Scientist: The target is a bacterial transferase hexapeptide repeat protein: MIHLRLADFLSALLYRMLGRVFGMFGAYGRGARIVRPRHIFGARNIYLGPDASILGGAYLIARGGTDQPPRLELAEGAAVGHLAHIVCLRRVSIGAHALLADRVFITDNGHSYADAGRPIVQQPLQYLGDAEIGPGSWVGEGASIIAARVGRNCVIAAGAVVTRDIPDYSVAVGAPARVVRRYCPERQAWLRTGSDGNFTE

The starting design is a 77-residue minibinder: PSAKSIMRVIYMFEFLDKYLDEEDPELRPLLERLMALLRKAFMALLAGDDEGVEENFEKFVKLGKKFEKEYRKKKGL

Here is the predicted structure of the unmutated complex.
């Protein structure tokens, strides 16, 4: 079956006009594209670098709530797959040429549960820490990045749940994610690591 | 909004899409005027004002012809 791509084309054209002609985004770089988003809240706090792209069905929220205005940023050439879910209270950044597969979840916040005497839904959202994905990194389908920094040129396995920082040039897997390989410049190879992140070979 | 008005605005979108990155200081002011006409036409479209869409579209087409003539001259085409 051949699906018409007209809806994708018109949606991308609309959002290019909203960004470049109507100034609705914090930045909308040359060649940037958004296709049929499911929901955008706080477009003025969303910054798309040149050639950054977000495929269909994305849920993007850049709402305030801290002492700094929120900033959701995709750097040059960052590519985000379908059905991404990105929630920014203060700072979420996706580095240059990072590749995020479908259904990636990214957040810098969560509900407070500090008051044991109240249902959590009645407690406020709180900033938990910046969520960052370093340049050139590949985030697998269905992975989650929660208030953590993924370094440069990393691989985050499909379905992994990253809750702690991942060093540059690392492969991380699992929930919670842990580093299982790292690039070794001396040997010019990706080598296995132990649970402490040190090379085992 | 009428089908005609929607197609007018889509035409304006497609025209501007070709030239949004132009930075030549003699072309940029014409481009900014075209963008302003699109904003007016789009606002008219949202308000259901088909006459407002048509008025701004006609101005857009006229200015767009001038822009394309100057663009070709500047680019040696």
């Amino acid at each position: 079956m051949i699906h018409l791509r007209l809806a994708d084309f018109l949606s991308a054209l609309l959002y290019r006009m909203l960004g470049r002609v109507f100034g609705m985004f914090g930045a909308y770089g040359r060649g940037a594209r958004i296709v049929r988003p499911r929901h955008i809240f706080g477009a003025r706090n969303i910054y798309l670098g040149p050639d950054a792209s977000i495929l269909g069905g994305a849920y993007l929220i850049a709402r305030g709530g801290t002492d700094q205005p929120p900033r959701l940023e995709l750097a040059e050439g960052a590519a985000v797959g379908h059905l991404a879910h990105i929630v920014c209270l203060r700072r979420v950044s996706i580095g240059a040429h990072a590749l995020l597969a479908d259904r990636v979840f990214i957040t810098d916040n969560g509900h407070s549960y500090a008051d044991a005497g109240r249902p959590i839904v009645q407690q406020p959202l709180q900033y938990l820490g910046d969520a960052e994905i370093g340049p050139g990194s590949w985030v697998g389908e269905g992975a989650s990045i929660i208030a953590a920094r993924v370094g440069r040129n990393c691989v985050i396995a499909a379905g992994a749940v990253v809750t702690r920082d991942i060093p540059d040039y690392s492969v991380a897997v699992g929930a919670p994610a842990r580093v299982v390989r790292r690039y070794c410049p001396e040997r010019q190879a990706w080598l296995r690591t132990g649970s402490d992140g040190n090379f085992t070979e | 909004p009428s089908a005609k008005s929607i197609m007018r605005v889509i035409y304006m979108f497609e025209f501007l899409d070709k030239y949004l990155d132009e930075e030549d200081p003699e072309l940029r002011p014409l481009l900014e005027r075209l963008m302003a006409l699109l904003r007016k036409a789009f606002m008219a479209l949202l308000a259901g004002d088909d006459e407002g869409v048509e008025e701004n579209f006609e101005k857009f087409v006229k200015l767009g012809k001038k822009f394309e003539k100057e663009y070709r001259k500047k680019k040696g085409l």

How does it sit?

Colleague: All structures and binding changes here are computed, with no measurement to confirm them. The binder's first two helices cover a hydrophobic helical patch. Its F13 rests on target L13, L14 and M17, while its M35, L38, R39 and F42 gather around target V21 and F22. Alongside, binder D17 and D21 form salt bridges with target arginines.

Scientist: Binder L38, in helix 2, lies against target V21. Is L38Y expected to increase affinity?

Colleague: No, a decrease is expected. The tyrosine touches target V21 and F22 and hydrogen-bonds to the backbone of target M17, but the binder shifts and its F13 loses target L14. The ring may be too bulky here. The starting design remains the current lead.

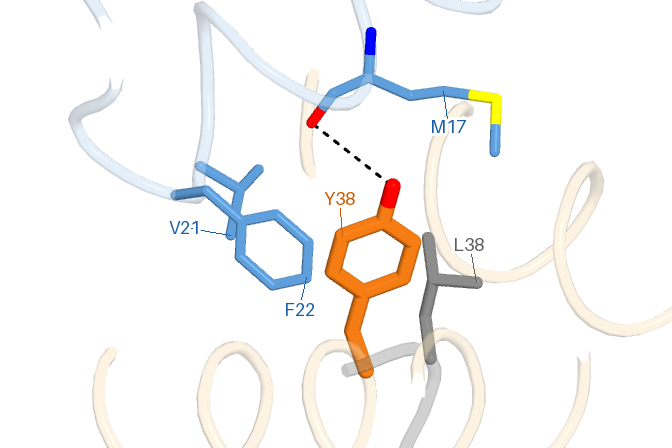
L38Y beside target M17, V21 and F22, with the old side chain gray, the new one orange and target residues blue. Dashes in these pictures mark polar contacts in a single prediction; the text counts only contacts that most of the models share.

Scientist: Binder L16, in helix 1, only grazes target M17 and V21. What happens to binding with L16M?

Colleague: Predicted binding drops sharply, and the mutant has no reliable placement on the target. Such light contacts don't explain so large a loss.

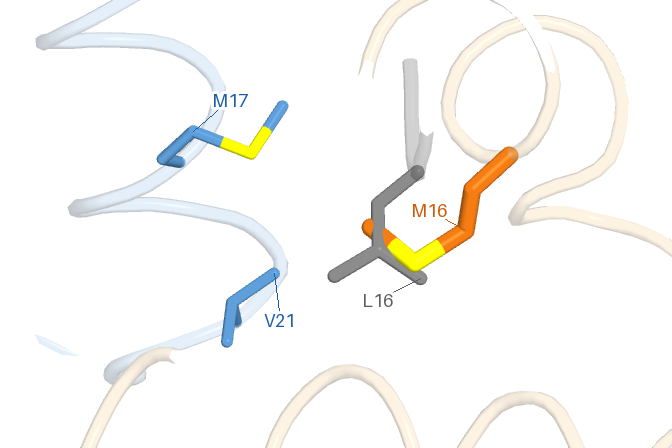
L16M overlaid on the earlier pose, with target M17 and V21.

Scientist: L16G+M35L changes that leucine again, plus a helix 2 methionine touching target V21. Is this version a better binder than the current lead?

Colleague: No, it's predicted to be far poorer, with no dependable bound arrangement. Glycine could destabilize helix 1, though the two mutations' effects can't be separated.

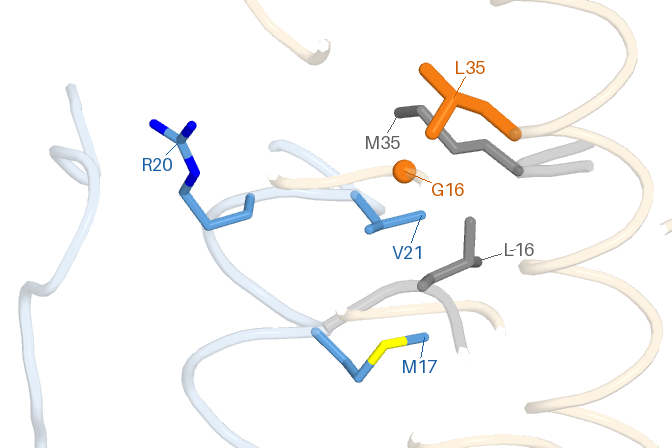
L16G+M35L with target M17, R20 and V21.

Scientist: In helix 1, binder E14 brushes target F9 and L13, while binder D17 touches target L13 and pairs with target R16. In helix 2, binder R39 hydrogen-bonds to the target's V21 backbone and leans on its F22. Can E14S+D17M+R39K out-bind the current lead?

Colleague: No, it falls far short in the prediction, and its position is uncertain. Methionine cannot keep the salt bridge, and lysine may not reproduce arginine's hydrogen bond, but no single mutation can be blamed.

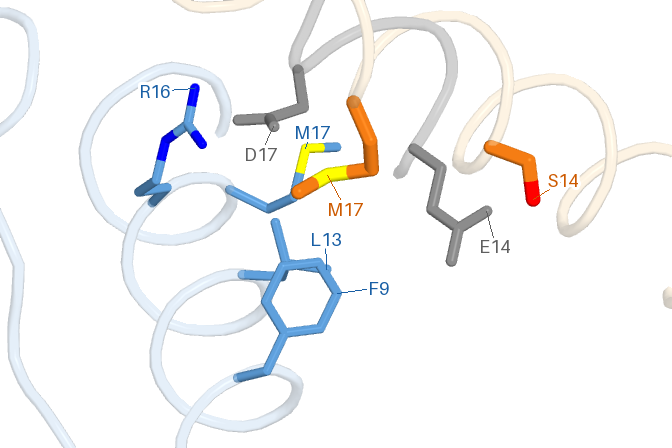
E14S and D17M with target F9, L13, R16 and M17.

Scientist: Is E14I alone, replacing that glutamate near target F9 and L13, expected to increase affinity?

Colleague: Yes, a large increase is expected, and this becomes the current lead. The isoleucine only skims target L13, while binder F42 gains contact with target L14. Exchanging a charge for a hydrophobic side chain beside a nonpolar patch may help the whole face settle.

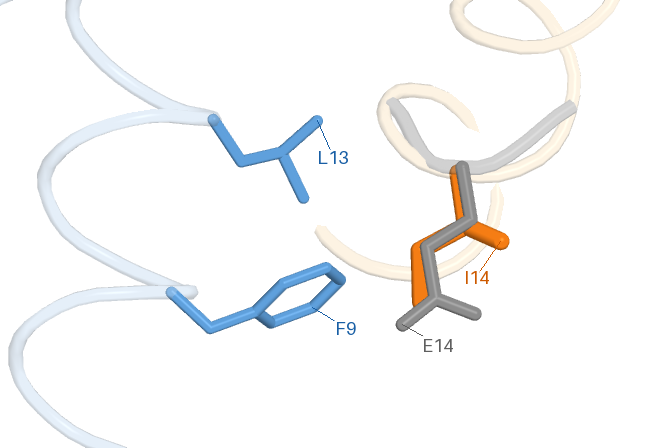
E14I with target F9 and L13.

Scientist: Binder D17 still touches target L13 and pairs with target R16. If D17A is added, what happens to binding?

Colleague: Computed binding decreases greatly. Alanine keeps the L13 contact but loses the salt bridge. Binder D21 also loses its bridge to target R20, and binder R28 comes near that arginine, positive against positive. The aspartate probably keeps this charged edge aligned.

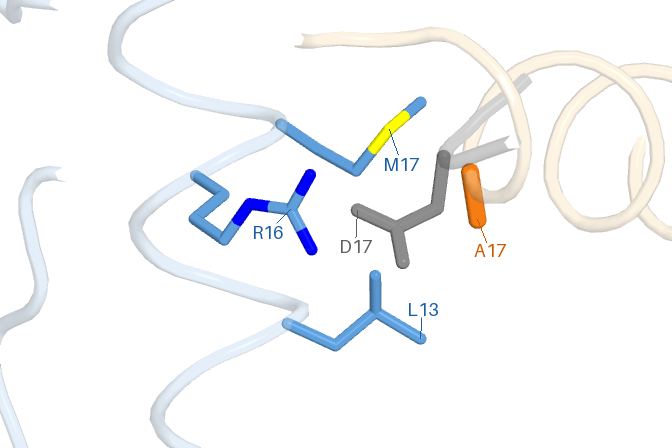
D17A with target L13, R16 and M17.

Scientist: D17E+M35R lengthens the acid facing target R16 and replaces the methionine on target V21. Is that a better binder than the current lead?

Colleague: No, it's modelled as much poorer. The glutamate keeps the salt bridge, and the arginine hydrogen-bonds to the backbone of target V21. However, the binder shifts, and its L20 comes off target R16 and M17. Polar contacts apparently don't make up for the disturbed packing, whichever mutation causes it.

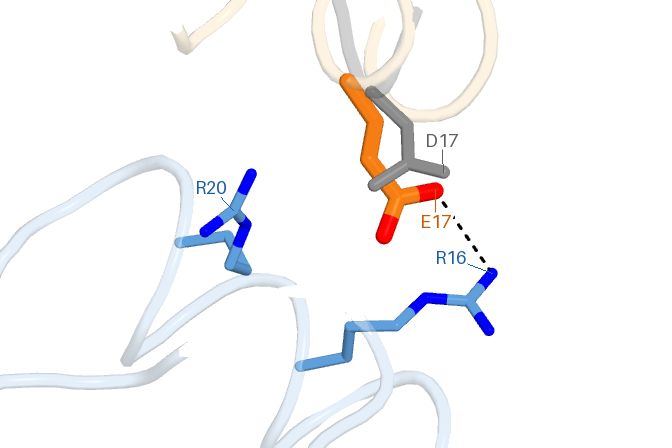
D17E with target R16 and R20, the earlier binder overlaid on the new pose.

Scientist: Binder L38 touches target V21, and binder R39 holds that valine's backbone while lying against target V21 and F22. Can L38F+R39V out-bind the current lead?

Colleague: No, it's predicted to fall far short, without a trustworthy pose. Valine's side chain cannot make the hydrogen bond, and phenylalanine may crowd the site. Either could matter.

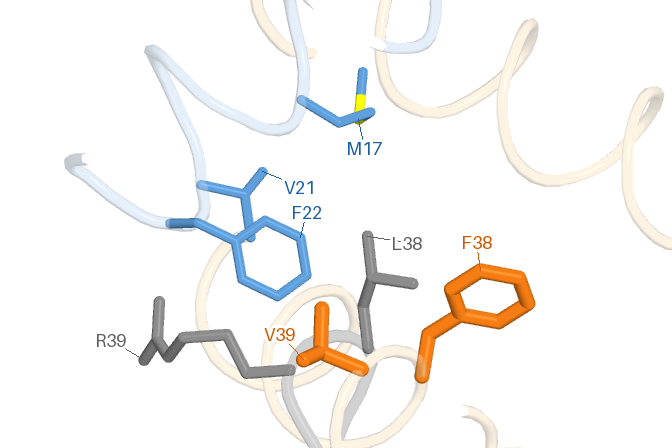
L38F+R39V overlaid on the earlier pose, with target M17, V21 and F22.

Scientist: Binder A3, in helix 1, has no lasting target contact, and binder M35 sits on target V21. Is A3K+M35Y expected to raise affinity?

Colleague: Yes, an increase is expected, so both join the current lead. The lysine makes no steady contact, the tyrosine rests on target V21, and binder D17 now also touches target M17. The ring may cover the valine better, but its contribution isn't isolated.

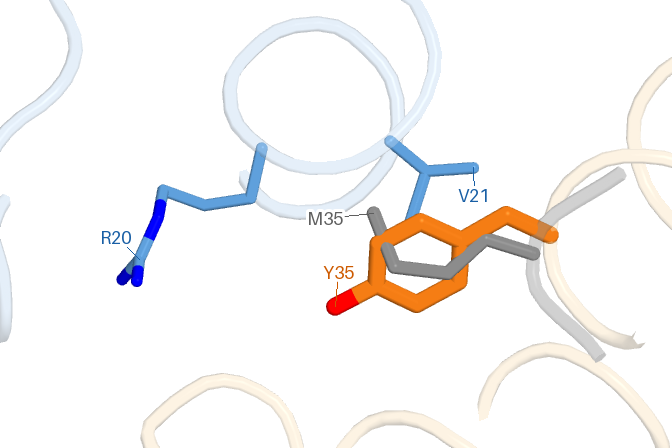
M35Y with target R20 and V21.

Scientist: Binder L38 now lies against target F22, while binder P29 in helix 2 and E55 in helix 3 make no steady contact. What happens with P29E+L38A+E55K?

Colleague: Predicted binding increases, and all three carry forward. The alanine hardly reaches target F22, but binder I10, F13 and L16 gain packing against target L10, F22 and V21, respectively, although F13 loses target L14. A smaller side chain may let helix 1 settle closer, and replacing proline may steady helix 2. The credit belongs to the set.

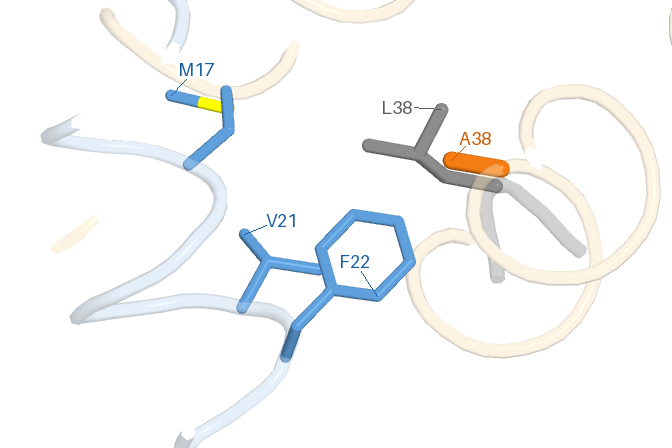
L38A with target M17, V21 and F22.

Scientist: Binder D17 pairs with target R16. Binder L20, in the loop, touches target R16, M17 and R20, with a backbone hydrogen bond to the last. Binder F42 covers target L14 and F22. Is D17Q+L20Y+F42I a better binder than the current lead?

Colleague: No, it's computed to be far poorer, with no clear way of docking. Removing a charge and reshaping two packing residues plausibly disrupts several anchors at once.

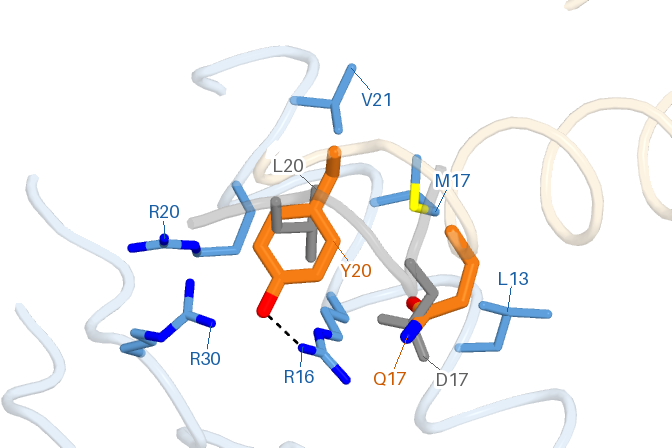
D17Q and L20Y with target L13, R16, M17, R20, V21 and R30.

Scientist: Can R39V alone, replacing the arginine on target V21 and F22, out-bind the current lead?

Colleague: No, predicted binding falls far short, and no reliable pose emerges. This isolates position 39 as important. Valine probably lacks both the reach and the hydrogen bonding needed, and it suits helices less well.

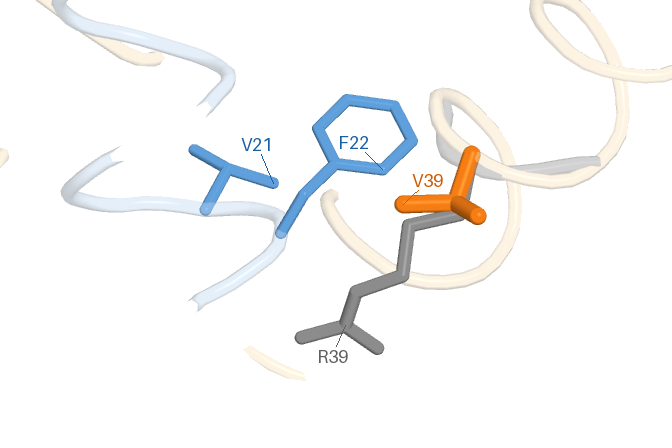
R39V overlaid on the earlier pose, with target V21 and F22.

Scientist: Binder F13 nestles among target L13, M17 and F22. Is F13Y+R39V expected to increase affinity?

Colleague: No, a large decrease is expected, again without a convincing placement. R39V could account for that by itself, so this says little about the tyrosine.

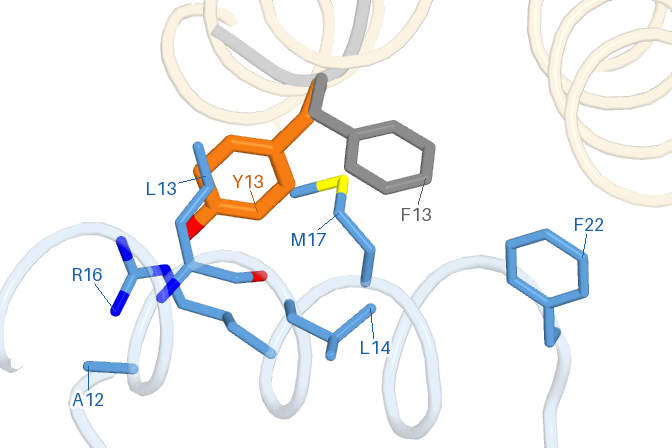
F13Y overlaid on the earlier pose, with target A12, L13, L14, R16, M17 and F22.

Scientist: Binder L16 now presses on target V21, while binder D17 and R39 keep their salt bridge and hydrogen bond. What does L16K+D17A+R39P do to binding?

Colleague: Modelled binding decreases steeply, and the bound arrangement is unresolved. D17A is already unfavorable alone. Lysine beside a hydrophobic patch and proline within a helix probably add to the cost.

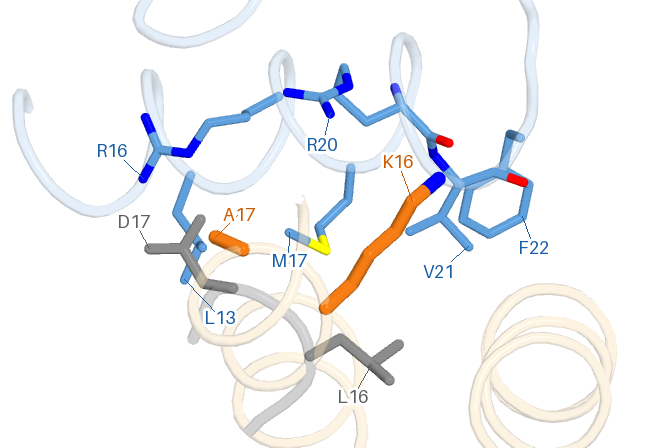
L16K and D17A overlaid on the earlier pose, with target L13, R16, M17, R20, V21 and F22.

Scientist: Binder I14 skims target L13, and binder Y35 rests on target V21. Is I14M+Y35M a better binder than the current lead?

Colleague: No, they're predicted to be on par, so the current lead stays. Binder M14 reaches target F9, binder M35 keeps target V21, and binder L16 trades that valine for target M17. Both positions seem to tolerate another hydrophobic residue, though opposing effects could cancel.

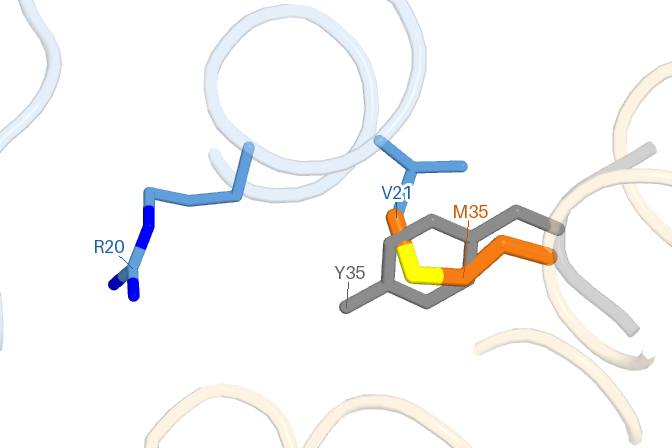
Y35M with target R20 and V21.

Scientist: Which design comes out best overall?

Colleague: The one carrying A3K+E14I+P29E+M35Y+L38A+E55K, which is predicted to bind far better than the start and has a confidently modelled interface. Its sequence is: PSKKSIMRVIYMFIFLDKYLDEEDPELRELLERLYALARKAFMALLAGDDEGVEKNFEKFVKLGKKFEKEYRKKKGL

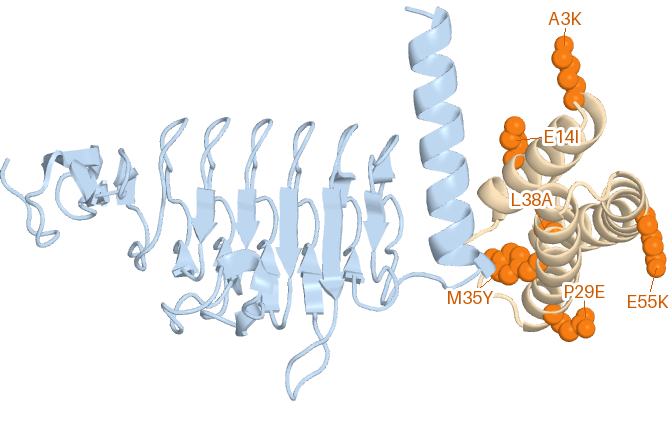
The final complex, with the target pale blue, the binder pale orange and side chains that differ from the start as orange spheres.

Scientist: So what does this target want from a binder?

Colleague: The predictions favor a hydrophobic face with polar anchors at its edges. Aromatic binder residues F13 and F42 together cover target L13, L14, M17 and F22, supported by the binder's aliphatic I10, L16 and L20. Binder D17 pairs with target R16, binder D21 with target R20 and R30, and binder R39 holds the backbone of target V21.

On the binder, they also favor a hydrophobic residue at 14 and tyrosine or methionine at 35. A small residue may suit 38, although alanine appears there only alongside other mutations. They argue against removing the charge at 17, replacing L16 even with methionine, shortening R39 to valine, or putting a bulky ring at 38.